Scientist: The target is human lysosomal thioesterase PPT2: SYKPVIVVHGLFDSSYSFRHLLEYINETHPGTVVTVLDLFDGRESLRPLWEQVQGFREAVVPIMAKAPQGVHLICYSQGGLVCRALLSVMDDHNVDSFISLSSPQMGQYGDTDYLKWLFPTSMRSNLYRICYSPWGQEFSICNYWHDPHHDDLYLNASSFLALINGERDHPNATVWRKNFLRVGHLVLIGGPDDGVITPWQSSFFGFYDANETVLEMEEQLVYLRDSFGLKTLLARGAIVRCPMAGISHTAWHSNRTLYETCIEPWLS

The starting binder is an antibody Fv: VH: QVQLVQSGAEVKKPGSSVKVSCKASGYTFSSYAISWVRQAPGQGLEYLGYIFPIFYVANYNDKFKGRVTITADKSTSTAYMELSSLRSEDTAVYYCARYDNEKGSYGMDVWGQGTMVTVSS VL: DVVMTQSPLSLPVTLGQPASISCRSSQSLVWRMSNTYLYWFQQRPGQSPRRLIYKVSDRDSGVPDRFSGSGSGTDFTLKISRVEAEDVGVYYCMQSTHWPMTFGQGTKLEIK

A model of the two together, with the target as the first chain:
Amino acid sequence: SYKPVIVVHGLFDSSYSFRHLLEYINETHPGTVVTVLDLFDGRESLRPLWEQVQGFREAVVPIMAKAPQGVHLICYSQGGLVCRALLSVMDDHNVDSFISLSSPQMGQYGDTDYLKWLFPTSMRSNLYRICYSPWGQEFSICNYWHDPHHDDLYLNASSFLALINGERDHPNATVWRKNFLRVGHLVLIGGPDDGVITPWQSSFFGFYDANETVLEMEEQLVYLRDSFGLKTLLARGAIVRCPMAGISHTAWHSNRTLYETCIEPWLS
Amino acid sequence: QVQLVQSGAEVKKPGSSVKVSCKASGYTFSSYAISWVRQAPGQGLEYLGYIFPIFYVANYNDKFKGRVTITADKSTSTAYMELSSLRSEDTAVYYCARYDNEKGSYGMDVWGQGTMVTVSS
Amino acid sequence: DVVMTQSPLSLPVTLGQPASISCRSSQSLVWRMSNTYLYWFQQRPGQSPRRLIYKVSDRDSGVPDRFSGSGSGTDFTLKISRVEAEDVGVYYCMQSTHWPMTFGQGTKLEIK
């Protein structure tokens, strides 16, 4: 029988968005127990990411307990950051495949569609003024906002991303790295036509330098220092990169070719 | 010039509701939080909550047990505070104030003129 | 909630003399080892509060240089080097490091 699959949604999202993904799993892996977590839906997805991590942790514990052979995580968009933090804080997780479906793993420096409508010029250059404050860090978007032109403010203010990436010293760093390394595979999915994740290479742990030139994962300081285990996972052959062009942000979980190519092989 | 202009004084009976408006001008309304603070006669300042219009997300001081609702209308650059189930203890001047996210200061830099709400039977 | 305790609550002062107001918080107001979100407000009789000082010691535009703020961690002070008649009113400290924002009780400054 197949390992259970747990699905974690993204910003302004709900469990209904994954109905096509559920159909694909049922067709290729019949009998698989799939749980789409129905927490922090819609506007509740703006709550602080550490609060979301705690809530999702409580929900996954009984699922993992019933599956001693392991589970898989499929985590979409913002949900991929929730899942990565979850894997860091749980010393007893049994996740085999962590499938990150177009998630801003190194942060976000781009306007969303609704922000572009409101502030068509310079919104991304000004959001740091909101996000890098105590009040701004109470919003999930700001927990992973990463302005490459204000890196000092990011490193100082981030209550979430700079911590789980090991970019700011904290007492749990060694334990979080150990826990994350328990994962069997890290499957990174994303692509250049996403339209929301900016840079799209954030889904593969790439990100802008101060000149907005994208540095790939292996050029990132957090990789080179192995701050949370990326270098170790790559050396084990545990990182799978599955880029796909032609898919918009809302279509990742409803594209059959994407599923068959990038997801299906990892749902043992 | 940055300005917050509030609606006029109100007299209300216990158990009813009041909705105070705060019209902003002179800045990009949706980019700044609007906070609400009250001051009972002869008393100090008490923080009620805020709204960030860009995210349309409000947060409230737990002391009000869900009696307060803060909203915003970006088309009119106006924030609102509604307080329900009024008690005589809610008699106060209600202020709106702008969250300053320039200069890295992050405090209430511009205040409205205040709205007196009197709750009496 | 972070408790902000001001001292004194009533401060009669002779014109031209210095005044000092203390504010103590129940928790450190330092955020991320750098910024301290402590403010001082002045409320003249019949008026809305006016921010005087932000981030412990930075004066707002238009605030006379006789006003100065100092302190760190949990202990803060507002000083007026030479009190003038226009300084009559109530002074509040406030913090925004911790949710919810909280104010001190206020210090009423009066001319004797």
């Amino acid at each position: 029988s197949y390992k259970p699959v747990i699905v974690v949604h993204g910003l302004f999202d709900s469990s209904y968005s994954f109905r096509h993904l559920l159909e694909y799993i049922n067709e290729t892996h019949p009998g698989t127990v799939v749980t789409v977590l129905d927490l922090f839906d819609g506007r509740e997805s703006l709550r602080p990411l550490w609060e979301q991590v705690q809530g999702f942790r409580e929900a996954v514990v009984p699922i993992m307990a019933k599956a001693p052979q392991g589970v898989h995580l499929i985590c979409y968009s913002q949900g991929g950051l929730v899942c990565r933090a979850l894997l860091s804080v749980m010393d007893d997780h049994n996740v085999d495949s962590f499938i990150s479906l177009s998630s801003p793993q190194m942060g976000q420096y781009g306007d969303t569609d609704y922000l572009k409508w409101l502030f068509p010029t310079s919104m991304r250059s000004n959001l740091y003024r909101i996000c890098y404050s105590p009040w701004g860090q109470e919003f999930s978007i700001c927990n992973y906002w990463h302005d490459p032109h204000h890196d000092d403010l990011y490193l100082n203010a981030s209550s979430f991303l700079a911590l789980i990436n090991g970019e700011r010293d904290h007492p749990n760093a060694t334990v979080w790295r150990k826990n994350f390394l328990r994962v069997g595979h890290l499957v990174l999915i994303g692509g250049p036509d996403d339209g929301v994740i900016t840079p799209w290479q954030s889904s593969f742990f790439g990100f802008y330098d101060a000149n907005e030139t994208v540095l790939e994962m292996e050029e990132q300081l957090v990789y080179l220092r192995d701050s949370f285990g990326l270098k170790t996972l790559l050396a084990r052959g545990a990182i799978v990169r599955c880029p796909m062009a032609g898919i918009s942000h809302t279509a990742w979980h409803s594209n059959r070719t994407l599923y068959e190519t990038c997801i299906e092989p990892w749902l043992s | 010039q940055v300005q917050l202009v509030q609606s006029g004084a109100e007299v209300k009976k216990p158990g009813s509701s009041v909705k105070v408006s705060c019209k902003a001008s002179g800045y990009t309304f949706s980019s700044y939080a609007i906070s609400w603070v009250r001051q009972a006669p002869g008393q100090g300042l008490e923080y009620l909550g805020y709204i960030f219009p860009i995210f349309y997300v409000a947060n409230y001081n737990d002391k009000f047990k869900g009696r307060v609702t803060i909203t915003a209308d970006k088309s009119t650059s106006t924030a609102y505070m509604e307080l329900s189930s009024l008690r005589s203890e809610d008699t106060a001047v209600y202020y709106c104030a702008r969250y300053d996210n320039e200069k890295g200061s992050y405090g209430m830099d511009v205040w409205g003129q205040g709205t007196m709400v009197t709750v009496s039977s | 909630d972070v408790v902000m305790t001001q001292s004194p609550l009533s401060l009669p002062v002779t014109l031209g003399q210095p005044a000092s107001i203390s504010c103590r918080s129940s928790q450190s107001l330092v955020w991320r080892m750098s910024n301290t979100y402590l403010y001082w407000f002045q409320q003249r009789p019949g008026q809305s509060p006016r921010r005087l000082i932000y981030k412990v010691s930075d004066r707002d535009s238009g605030v006379p240089d006789r006003f100065s703020g100092s302190g760190s961690g949990t202990d803060f002070t507002l000083k007026i080097s030479r009190v003038e008649a226009e300084d009559v009113g109530v002074y509040y400290c406030m913090q925004s490091t911790h949710w919810p924002m909280t104010f001190g009780q206020g210090t009423k400054l009066e001319i004797k």

Where is the site?

Colleague: It is largely helical, spanning target L127 to C142, flanked by target F119, N156 and R168. Numbering runs sequentially along each chain, and binder residues are marked heavy or light. The structures and binding effects, however plausible, are computed rather than measured.

Scientist: Is heavy Y56Q + light R32E favourable for binding?

Colleague: These sit in CDR-H2 and CDR-L1, and their old contacts are unknown because the start has no reliable pose. The prediction is strongly favourable, so this candidate becomes the parent. Light E32 makes a backbone hydrogen bond to target R168, while heavy Q56 has no steady contact. Removing a positive charge near an arginine may help, but neither edit can be credited alone.

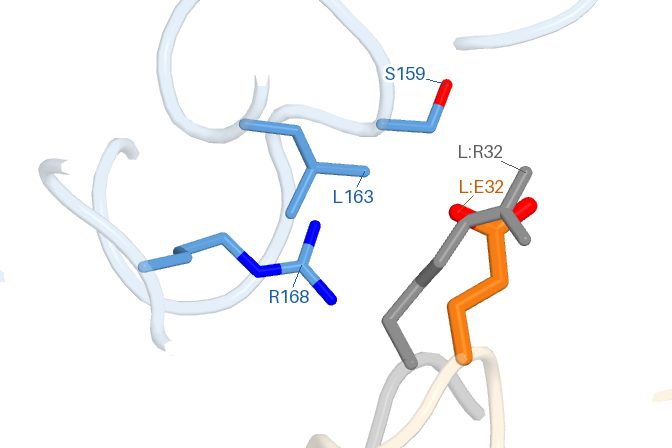
Light R32E near target S159, L163 and R168, with the old side chain gray, the new one orange and target residues blue. Dashes in these pictures mark polar contacts in a single prediction; the description keeps to bonds found in a majority of the models.

Scientist: Evaluate heavy F52N + light E32H: better, worse or equivalent?

Colleague: Heavy F52, in CDR-H2, rests against target I130, W135, G136 and F139, and light E32 has that backbone bond. The candidate is predicted to be far worse and cannot be placed reliably. Lost aromatic packing is a plausible cause, though either edit could contribute.

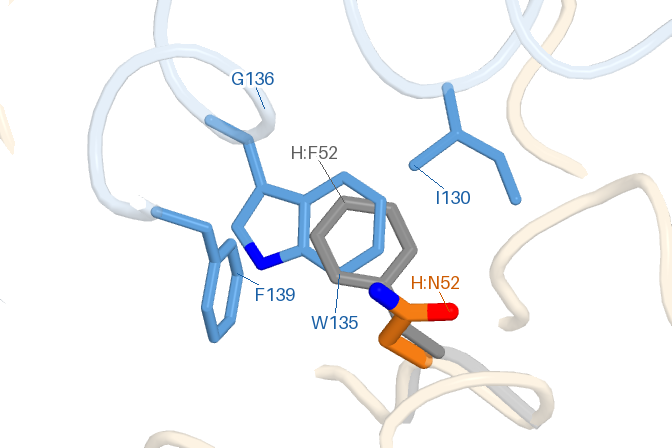
Heavy F52N with target I130, W135, G136 and F139.

Scientist: Suppose someone swaps in heavy V57A + light S96G. Is that an upgrade?

Colleague: Heavy V57, in CDR-H2, contacts target F139, and light S96, in CDR-L3, grazes target P134 and W135. It is a predicted downgrade. Both smaller residues keep those contacts, but among other shifts, light E32 loses its bond and heavy S31 leaves target N126. Trimming side chains may loosen the loops.

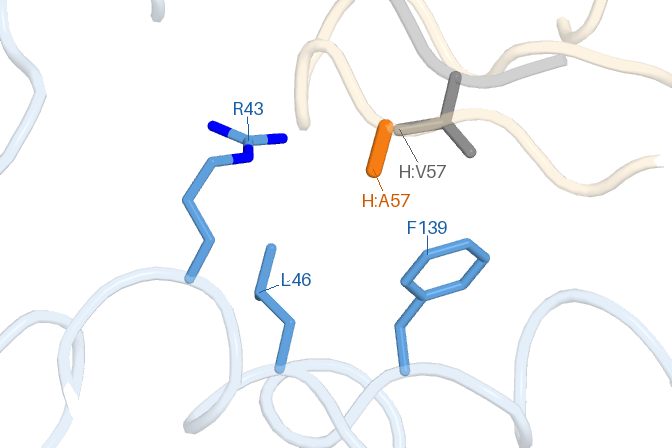
Heavy V57A with target R43, L46 and F139.

Scientist: Would heavy N101Y + light S96A be favourable?

Colleague: Heavy N101, in CDR-H3, hydrogen-bonds to the backbone of target R129 and Y132, while light S96 makes only glancing contact. The prediction is strongly unfavourable, with no dependable pose. Tyrosine probably cannot reproduce the compact amide's bonds, although this pair doesn't isolate it.

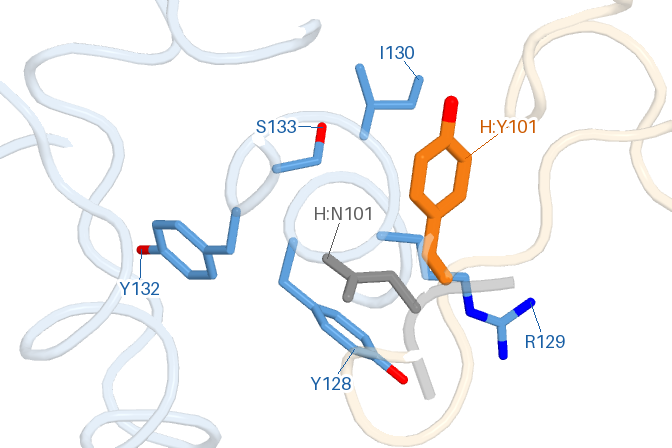
Heavy N101Y with target Y128, R129 and Y132.

Scientist: How does heavy Y99L + light S96A compare with the parent?

Colleague: Heavy Y99, in CDR-H3, leans on target W135, which light S96 also brushes. Predicted binding is slightly better, and both edits carry forward. The new residues keep the old contacts, and heavy F55 gains target F119. Leucine seems sufficient beside the tryptophan. Since light S96A is tolerated here, heavy N101Y looks the likelier cause of the previous loss.

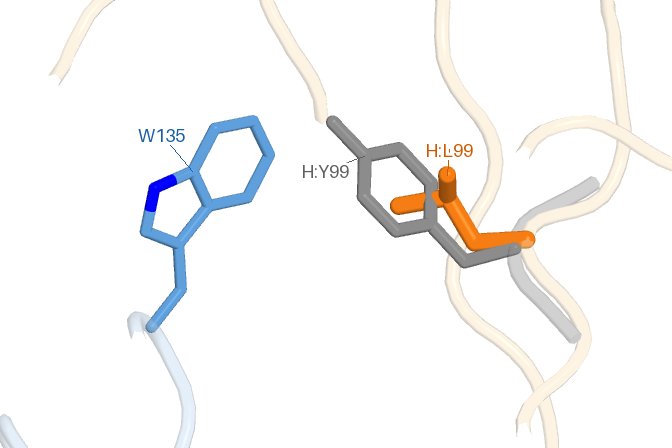
Heavy Y99L with target W135.

Scientist: Would heavy F52Y be an upgrade?

Colleague: The phenylalanine lies against target I130, W135, G136 and F139. The edit is a computed downgrade. Tyrosine keeps those partners, while neighbouring contacts shift. Its hydroxyl may be awkward in this nonpolar patch.

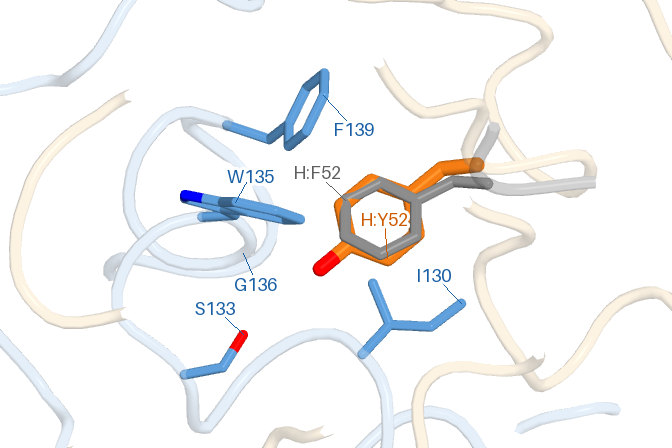
Heavy F52Y with target I130, S133, W135 and F139.

Scientist: Is heavy F52N favourable on its own?

Colleague: It replaces the same ring between target I130, W135 and F139. The prediction is strongly unfavourable, and no reliable pose emerges. This edit is thus damaging without light E32H, probably because a small polar amide cannot replace hydrophobic packing.

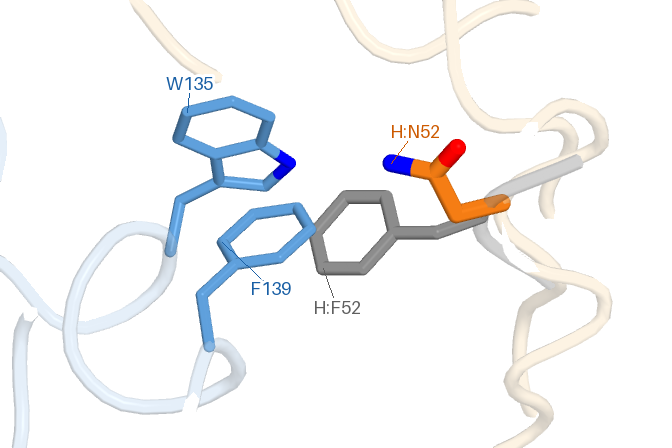
Heavy F52N with target W135 and F139.

Scientist: And heavy F52S: better, worse or equivalent?

Colleague: Again the parent's ring covers the patch around target W135. Binding is expected to be far worse. Serine only skims target I130, and heavy I54 and F55 lose target F119, although polar contacts appear elsewhere. Together, these variants suggest the position needs both bulk and a nonpolar surface.

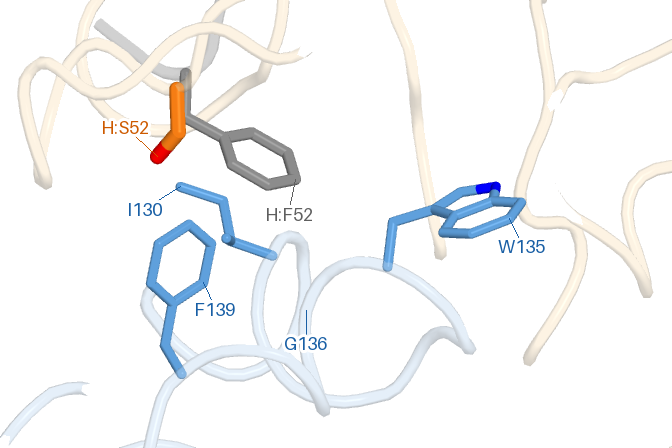
Heavy F52S with target I130, W135, G136 and F139.

Scientist: Suppose heavy Y50V goes in. An upgrade?

Colleague: Heavy Y50, in CDR-H2, sits against target W135. Yes, it is a predicted upgrade and becomes the parent. Valine still meets that tryptophan, while heavy F52 loses target G136 and heavy F55 loses target F119. A compact side chain may ease crowding, but the contacts alone don't explain the gain.

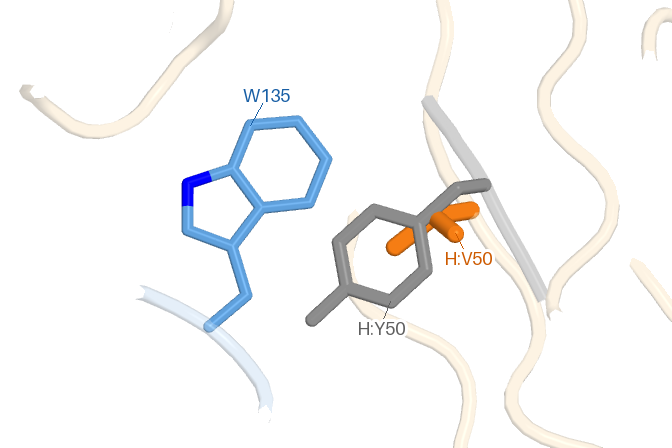
Heavy Y50V with target W135.

Scientist: Could you say whether heavy K103Y is favourable?

Colleague: Heavy K103, in CDR-H3, just reaches target L153. The edit is modelled as strongly unfavourable, leaving no trustworthy pose. So faint an original contact doesn't account for that.

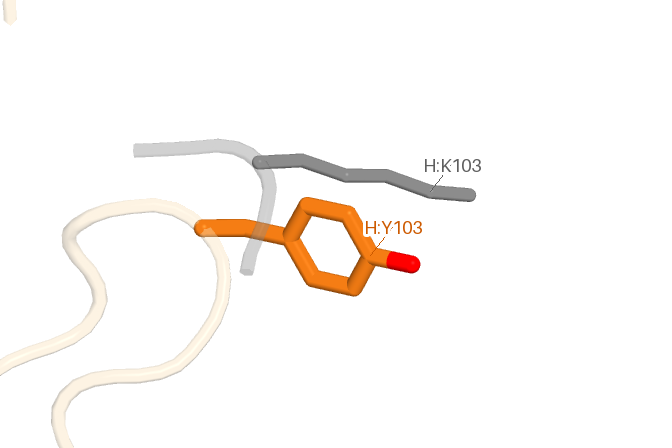
Heavy K103Y, with no target residue near enough to draw.

Scientist: Evaluate heavy K103F against the parent.

Colleague: The lysine has only that brush with target L153. Predicted binding is about equivalent, so the parent stays. Phenylalanine grazes the same residue. Heavy D100 gains a salt bridge to target R129, perhaps offsetting hydrogen bonds lost by heavy N101 and light E32. Why tyrosine fares so differently is unclear.

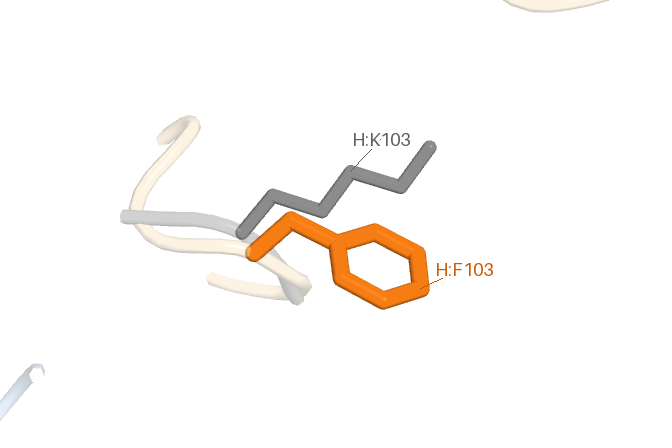
Heavy K103F, with no target residue near enough to draw.

Scientist: Would swapping in heavy K103V be an upgrade?

Colleague: It replaces the same lysine at the edge of target L153. No, it is a large predicted downgrade. Valine actually makes more contact, with target Y128, R129 and L153, but heavy Y32 loses target R129 and heavy S31 loses target N126. The local gain may come at the expense of CDR-H1.

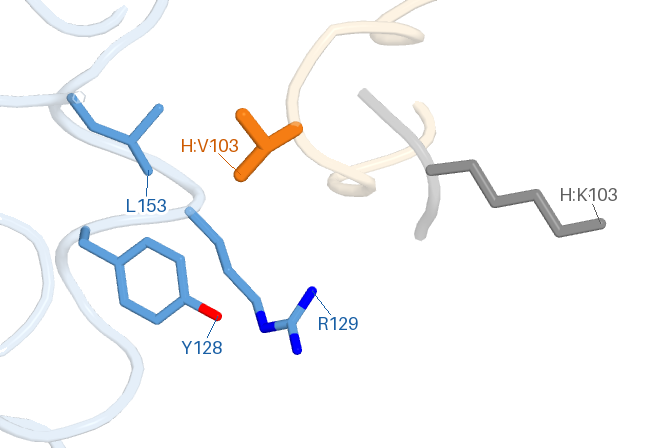
Heavy K103V with target Y128, R129 and L153.

Scientist: Is heavy N101I a favourable edit?

Colleague: The asparagine bonds to the backbone of target R129 and Y132. The prediction is strongly unfavourable. Isoleucine nestles against target Y128, R129 and Y132, but its side chain cannot hydrogen-bond, and heavy E102 also loses its bond to target Y128. Packing apparently cannot replace this polar network.

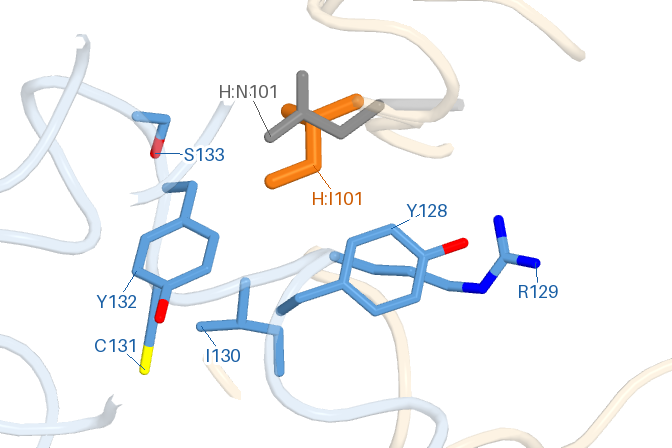
Heavy N101I with target Y128 through S133.

Scientist: Does heavy I54L make a better, worse or equivalent binder?

Colleague: Heavy I54, in CDR-H2, touches target F119, M123, L127 and I130. The candidate is computed as about equivalent and isn't carried forward. Leucine keeps those partners and adds target L118, while heavy F55 trades target F139, I141 and C142 for F119. Gains and losses may cancel.

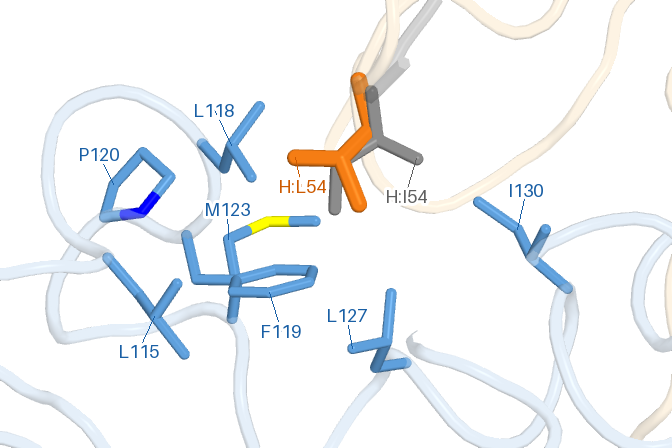
Heavy I54L with target L118, F119, M123, L127 and I130.

Scientist: Which candidate is best overall?

Colleague: The one with heavy Y50V + Y56Q + Y99L and light R32E + S96A. It is predicted to bind far better than the start, with moderate confidence in its interface. Its sequence is: VH: QVQLVQSGAEVKKPGSSVKVSCKASGYTFSSYAISWVRQAPGQGLEYLGVIFPIFQVANYNDKFKGRVTITADKSTSTAYMELSSLRSEDTAVYYCARLDNEKGSYGMDVWGQGTMVTVSS VL: DVVMTQSPLSLPVTLGQPASISCRSSQSLVWEMSNTYLYWFQQRPGQSPRRLIYKVSDRDSGVPDRFSGSGSGTDFTLKISRVEAEDVGVYYCMQATHWPMTFGQGTKLEIK

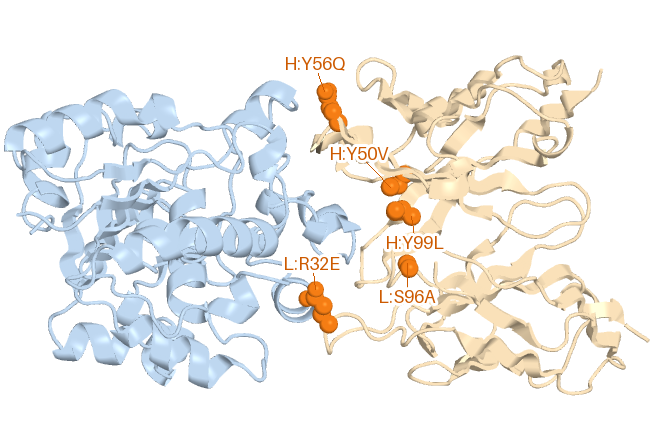
The final complex, with the target pale blue, the binder pale orange and side chains that differ from the start as orange spheres.

Scientist: What does this target want from a binder?

Colleague: The predictions favour a hydrophobic surround for target W135, including heavy Y47, V50, F52 and Y106 and light W99 and M101. They prefer phenylalanine at heavy 52 and valine over tyrosine at heavy 50, and accept isoleucine or leucine at heavy 54.

Around target R129 they favour polar partners: heavy N101 for backbone hydrogen bonds, supported by heavy Y32 and E102. Light E32 accompanies the best candidates, though its own contribution isn't isolated. Heavy 103 accepts lysine or phenylalanine.

They argue against small or polar residues at heavy 52, bulky hydrophobic ones at heavy 101, and tyrosine or valine at heavy 103. Extra contacts alone are a poor guide to predicted binding.